Researcher: The target is a thioredoxin family protein from Rhodospirillales.

Target sequence: MRRLAIILALLPCLAAQAAWADELVMFERSGCSWCERWHREVGQAYPNSSESAQAPLRVVSLDRARPGDLKNLGPIRFTPTFVVIACGQEKGRITGYPGAMHFWGLLDSLLERPAAC

Starting binder: GISLREALRMLYIAVKNGDDRAEAVAQYIMDELSEEDRLKFLAVIQEFDRNEEEVKEELKEIFGDQ

Structure prediction before any mutation:
Amino acid sequence: MRRLAIILALLPCLAAQAAWADELVMFERSGCSWCERWHREVGQAYPNSSESAQAPLRVVSLDRARPGDLKNLGPIRFTPTFVVIACGQEKGRITGYPGAMHFWGLLDSLLERPAAC
Amino acid sequence: GISLREALRMLYIAVKNGDDRAEAVAQYIMDELSEEDRLKFLAVIQEFDRNEEEVKEELKEIFGDQ
């Protein structure tokens, strides 16, 4: 009984945290060597980064139908392309992967921008 | 002949139109460039993206919704 009560008490906290996160959307496609390089050089470290706590990663393949919540971003063809979403709106984007050092710097600048919400 | 900037614009347009050969060329260029030149290449690509949207907005302001 106590273990069930603890689990039930934790569920609302998890849902509330998800409601305010920014999101880092990575658009990729199969055969994209610089997408694969990003995954090796940045993607491995991203889950443990402070940036990921603010903007969890979502990987979206251009080889498949775009999720409905991302249809407002317009055409995206160059891969990789990274979009920071806040409150369902784009805060900014990074077109192409410039290498790890510059990527982290660009991402930090985008995450510091105020959200419209 | 054509300038480097014009050649990169043609490559950019082909990539935006979904030409797989153009995407392969862009990836090859990225692989062969130094870090400094890679940053310059991507800066040009980002400028082409920005110019496309700016041109649309400028025409809208000049001609209205027509």
């Amino acid at each position: 009984m106590r273990r069930l009560a603890i689990i039930l008490a934790l569920l609302p906290c998890l849902a509330a945290q998800a409601a305010w996160a920014d999101e880092l959307v990575m658009f990729e496609r199969s055969g994209c060597s610089w997408c694969e390089r990003w995954h090796r050089e940045v993607g491995q470290a991203y889950p443990n980064s402070s940036e990921s706590a603010q903007a969890p990663l979502r990987v979206v393949s251009l080889d498949r139908a775009r999720p409905g919540d991302l249809k407002n971003l317009g055409p995206i063809r160059f891969t990789p392309t990274f979009v920071v979403i806040a409150c369902g709106q784009e805060k900014g984007r990074i077109t192409g992967y410039p290498g790890a050092m510059h990527f982290w710097g660009l991402l930090d600048s985008l995450l510091e921008r105020p959200a419209a919400c | 002949g054509i300038s480097l900037r014009e050649a990169l614009r043609m490559l950019y347009i082909a990539v935006k139109n979904g030409d797989d050969r153009a995407e392969a060329v862009a990836q090859y260029i990225m692989d062969e460039l130094s870090e400094e030149d890679r940053l310059k290449f991507l800066a040009v690509i980002q400028e082409f993206d920005r110019n496309e949207e700016e041109v649309k907005e400028e025409l809208k302001e000049i001609f209205g919704d027509q």

Modeller: Every structure and binding verdict here comes from computation, not experiment.

Researcher: Does the binder mutation A26F undermine what the starting design already does well?

Modeller: No, it builds on it, with a large predicted gain. In helix 2, A26 has no steady target contact, whereas F26 rests against the target's F78, probably because the larger ring bridges a gap. Binder Q27 also gains a hydrogen bond to the backbone of target T79. This variant becomes the baseline.

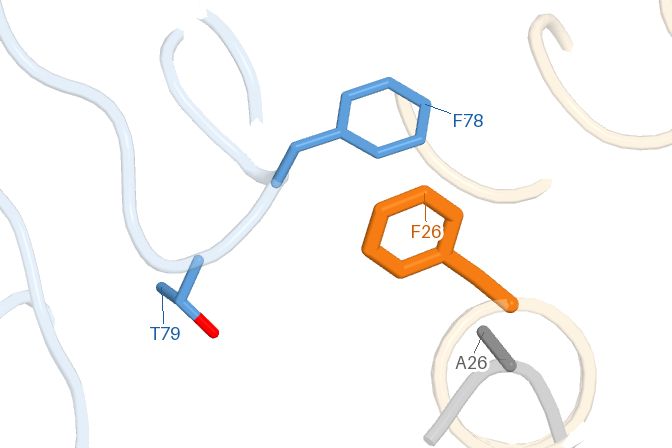
A26F beside target F78 and T79, with the old side chain gray, the new one orange and target residues blue. Here and below, any dashes link polar atoms that lie close in one sampled model; the discussion ignores those that don't recur across predictions.

Researcher: Would R21K, F26L and E58K together tighten or loosen the grip?

Modeller: Loosen it greatly, by prediction. No reliable bound arrangement emerges. Binder R21, in a loop, and E58, in helix 4, have no steady target contacts to lose, so I suspect the removal of the ring against target F78, though that change isn't isolated.

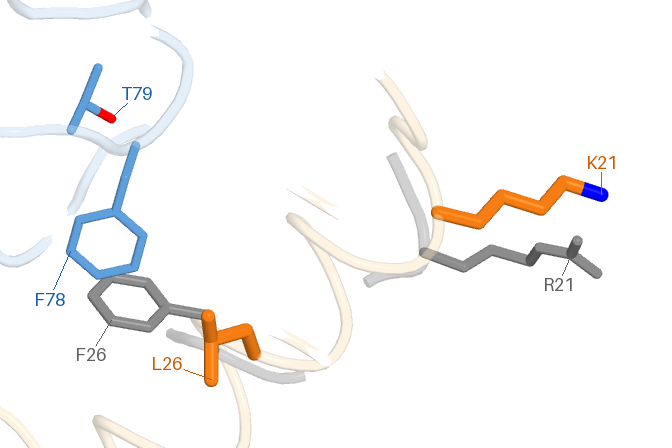
F26L and R21K, shown with target F78 and T79.

Researcher: Would V15I likely compromise the binder's hold?

Modeller: Yes, the predicted hold weakens. In helix 1, V15 touches target R77 and F78, while I15 keeps only F78. Binder K16 and Q27 also lose hydrogen bonds to the target backbone. The extra carbon may disturb the fit, despite new contacts around target P98.

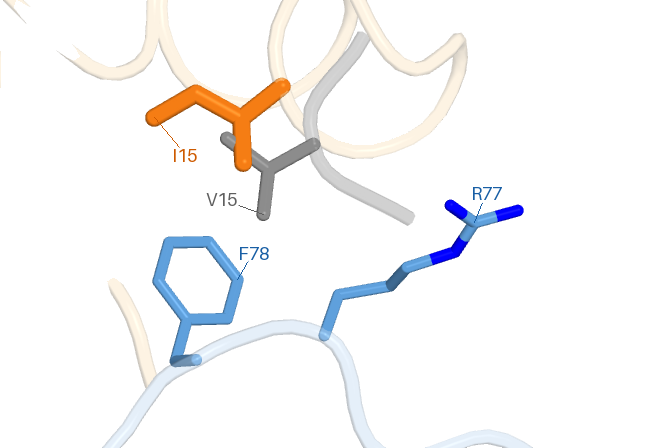
V15I beside target R77 and F78.

Researcher: How's binding affected by Q46F?

Modeller: Very negatively, in the prediction. From helix 3, Q46 hydrogen-bonds to the target backbone at R93 and T95, but F46 only grazes R93. Phenylalanine's side chain cannot replace those bonds, which suggests this target strand needs a polar partner.

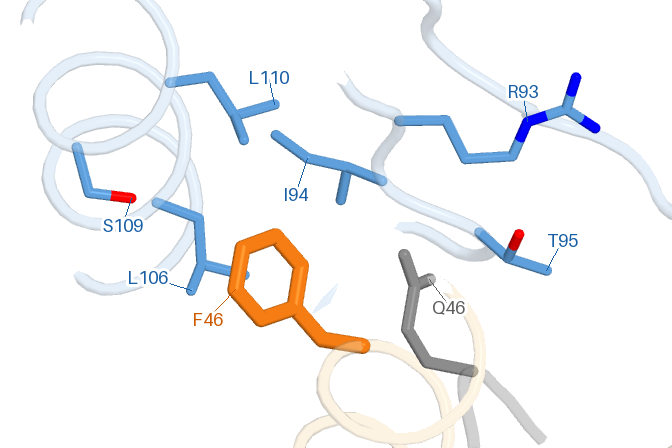
Q46F with target R93, I94, T95 and L106.

Researcher: How should the M30Y variant rank against the baseline?

Modeller: Far below it in predicted binding. M30, in helix 2, lies against target W34, and with tyrosine the binder can't be placed reliably. A rigid ring may not fit where flexible methionine does.

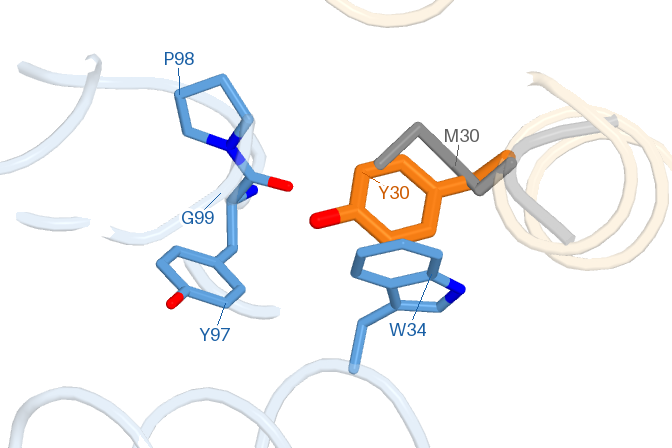
M30Y laid onto the baseline pose, with target W34, Y97, P98 and G99.

Researcher: Does F26V undermine what the baseline does well?

Modeller: Yes, predicted binding falls. Valine still touches target F78, but the hydrogen bonds from binder Q27 to target T79 and binder D49 to target T95 disappear as others form. A small branched side chain seems a poor substitute for the broad ring.

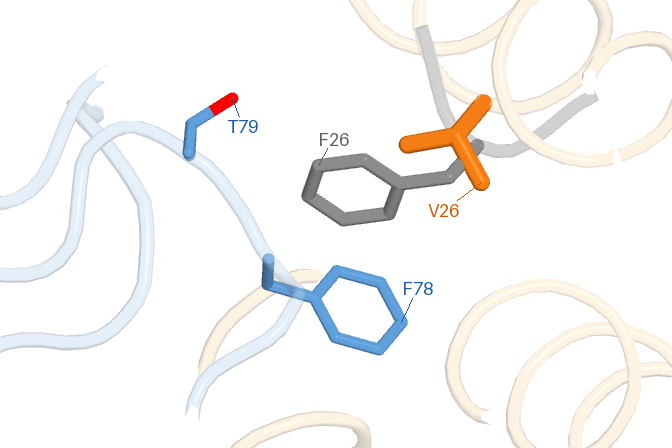
F26V beside target F78 and T79.

Researcher: Would R38E tighten or loosen the grip?

Modeller: It is predicted to loosen it sharply. R38, in helix 3, sits near the target's positive R37, so reversing the charge looks attractive. But it also leans on target W34, and the glutamate variant finds no convincing placement. Arginine's long side chain against that ring may matter more than the repulsion.

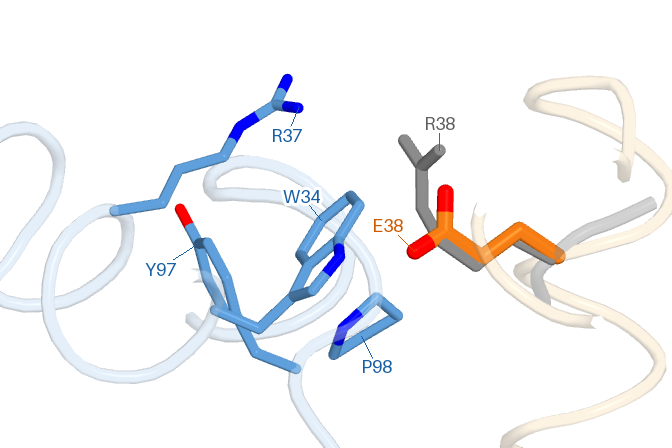
R38E laid onto the baseline pose, with target W34, R37, Y97 and P98.

Researcher: Would E35L likely compromise the hold?

Modeller: Yes, severely, according to the prediction. E35, in helix 3, only brushes target H102, and leucine only brushes target W34, P98 and G99. These faint contacts don't explain the loss.

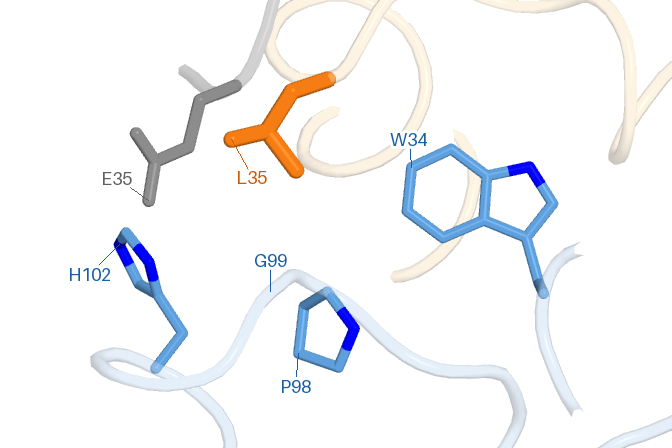
E35L with target W34, P98, G99 and H102.

Researcher: How's binding affected by M30L?

Modeller: Negatively, with a large predicted loss. Methionine's contact with target W34 gives way to a complex with no dependable arrangement. Since tyrosine also fares badly, this spot seems to need methionine's slender, unbranched shape as well as its hydrophobicity.

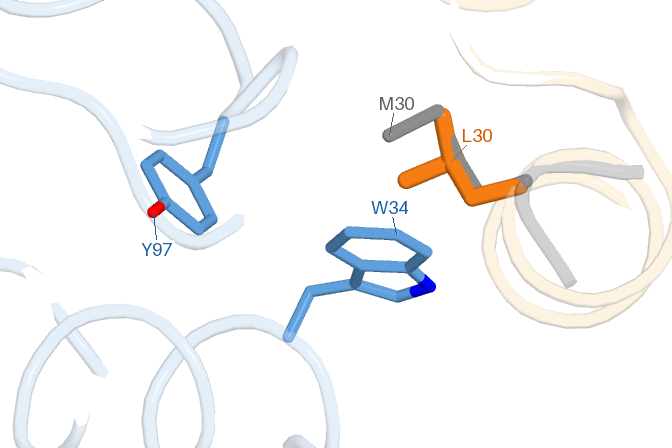
M30L beside target W34 and Y97.

Researcher: Where should the Q46N variant rank against the baseline?

Modeller: Far above it in predicted binding. The shorter amide gives up the backbone hydrogen bond to target R93, keeps the one to T95 and settles against that residue. Binder D49 also gains contact with target R93. Unlike phenylalanine, asparagine preserves polar pairing, and it may fit more snugly than glutamine. The baseline now carries A26F and Q46N.

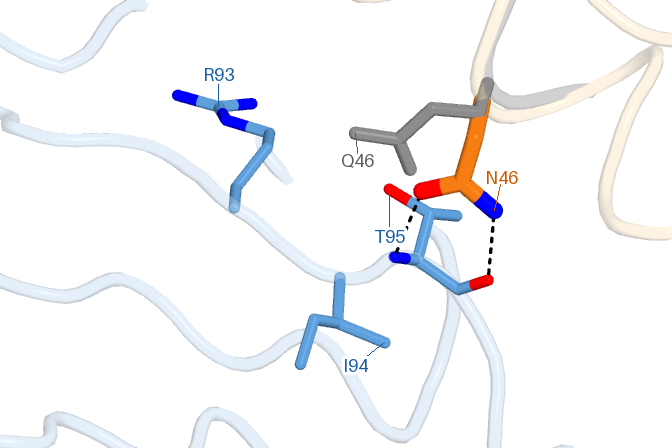
Q46N beside target R93, I94 and T95.

Researcher: Do L11F, V15A and S34D undermine that baseline?

Modeller: Yes, predicted binding drops steeply. Binder positions 11, in helix 1, and 34, in a loop, have no steady target contact before or after. A15 still touches target F78 but trades packing against R77 for a backbone hydrogen bond. The binder shifts, its D20 and E23 forming salt bridges with target R77 while its K16 loses contacts. No single mutation can be blamed.

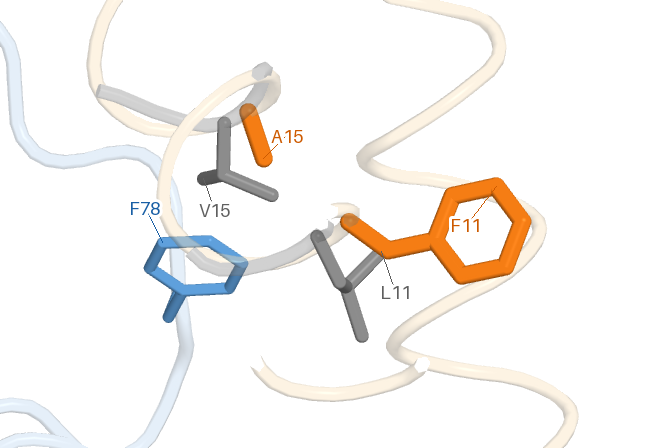
V15A and L11F with target F78, the old binder laid onto the new pose.

Researcher: Would L39A, N46Q and K56P tighten or loosen the grip?

Modeller: Loosen it, the prediction says. In helix 3, L39 touches target P98 and H102, while alanine keeps only H102. Q46 regains its bond to the target's R93 backbone, K56P in helix 4 removes one to the target's N72 backbone, and the binder shifts. Glutamine already ranks below asparagine on its own, but all three may contribute.

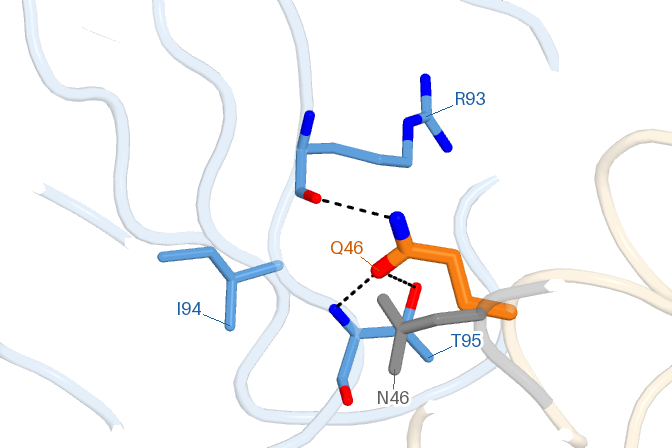
N46Q beside target R93, I94 and T95.

Researcher: Would Q27E, L42W and D49M likely compromise the hold?

Modeller: Yes, the expected hold is much weaker. In helix 3, W42 keeps leucine's contacts with target G96 and P98, reaches I94 and L106, and adds backbone hydrogen bonds. However, E27 loses the hydrogen bond to target T79, and M49 swaps the one to target T95 for packing. Those polar losses may outweigh the added surface, though the effects can't be separated.

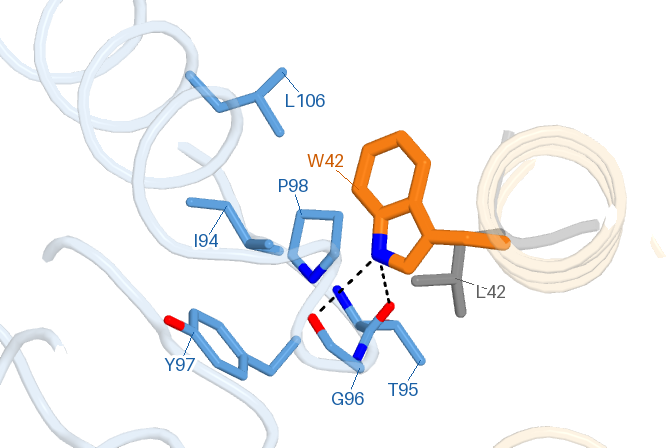
L42W with target I94, T95, G96, P98 and L106.

Researcher: How's binding affected by G18D, Q27H and E57K?

Modeller: It isn't, really, as modelled. H27 keeps the bond to the target's T79 backbone, adds one to its side chain and touches target C32. Binder loop position 18 loses a faint contact with target R77, and position 57, in helix 4, stays unengaged. Binder Y12 and V15 lose target F78, perhaps offsetting the gains. The baseline stays.

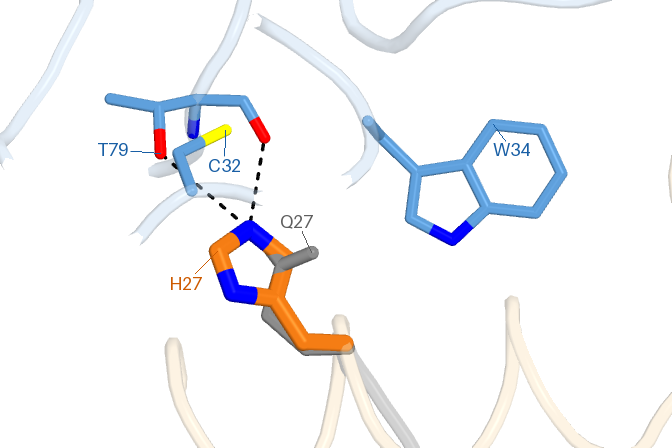
Q27H with target C32, W34 and T79.

Researcher: How should the D19P variant rank?

Modeller: About level with the baseline in predicted binding, so it isn't kept. Neither residue at this loop position steadily touches the target, which may explain the tolerance. Elsewhere, binder E52 gains a salt bridge with target R77, while binder Y12 and V15 lose their packing.

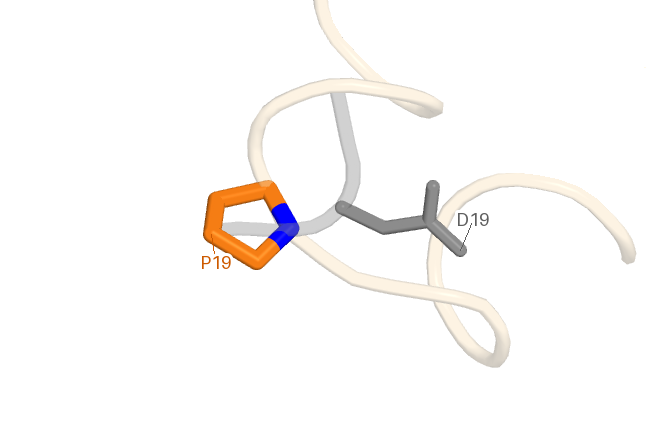
D19P, with no target residue close enough to be drawn.

Researcher: Do A22L, Q27H and F48Y undermine what the baseline does well?

Modeller: No, they build on it, improving predicted binding, and all are kept. Binder A22 and F48 have no steady target contacts, whereas L22 in helix 2 meets target F78, and Y48 in helix 3 meets target R77 and F78. H27 again engages target C32 and T79, while binder Y12 and V15 lose their contacts. The other Q27H variant only draws level, so the new packing around F78 plausibly helps, but no mutation is isolated.

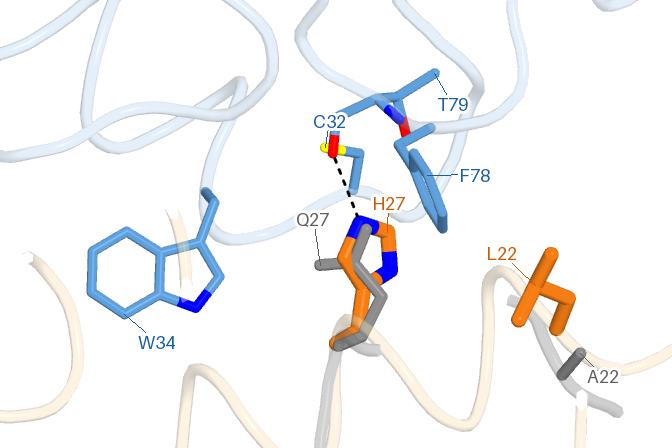
Q27H and A22L with target C32, W34, F78 and T79.

Researcher: Which design is best overall?

Modeller: That one, carrying A22L, A26F, Q27H, Q46N and F48Y. It is predicted to bind far better than the start, with a confidently modelled interface.

Final binder: GISLREALRMLYIAVKNGDDRLEAVFHYIMDELSEEDRLKFLAVINEYDRNEEEVKEELKEIFGDQ

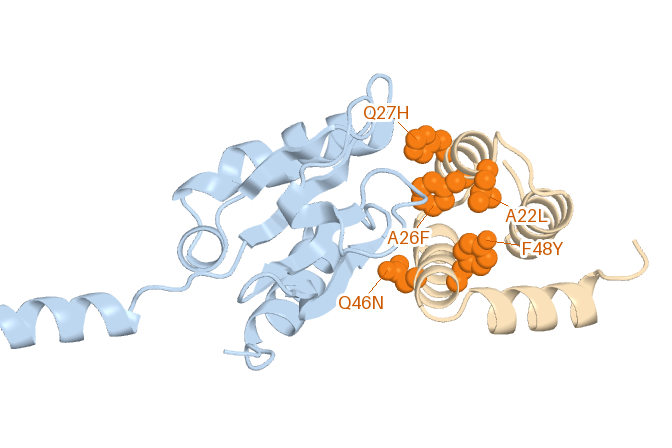
The final complex, with the target pale blue, the binder pale orange and side chains that differ from the start as orange spheres.

Researcher: What does this target want from a binder?

Modeller: The predictions favor hydrophobic cover around target F78, most clearly from phenylalanine at binder position 26, accompanied by L22, I45 and Y48. At target T95, they favor a short amide at binder position 46, with D49 supplying another hydrogen bond. Around target W34, they favor keeping the binder's long, flexible M30 and R38.

In the final model, binder L39 and L42 also cover target P98, binder E23 and H27 hydrogen-bond to target T79, and acidic binder residues pair with target R29 and R77, though their individual contributions are unresolved.

The predictions argue against shrinking binder F26, putting phenylalanine at 46, replacing M30 with leucine or tyrosine, or reversing the charge of R38. They also disfavor V15I and E35L, so even a conservative swap or a position with little contact calls for care.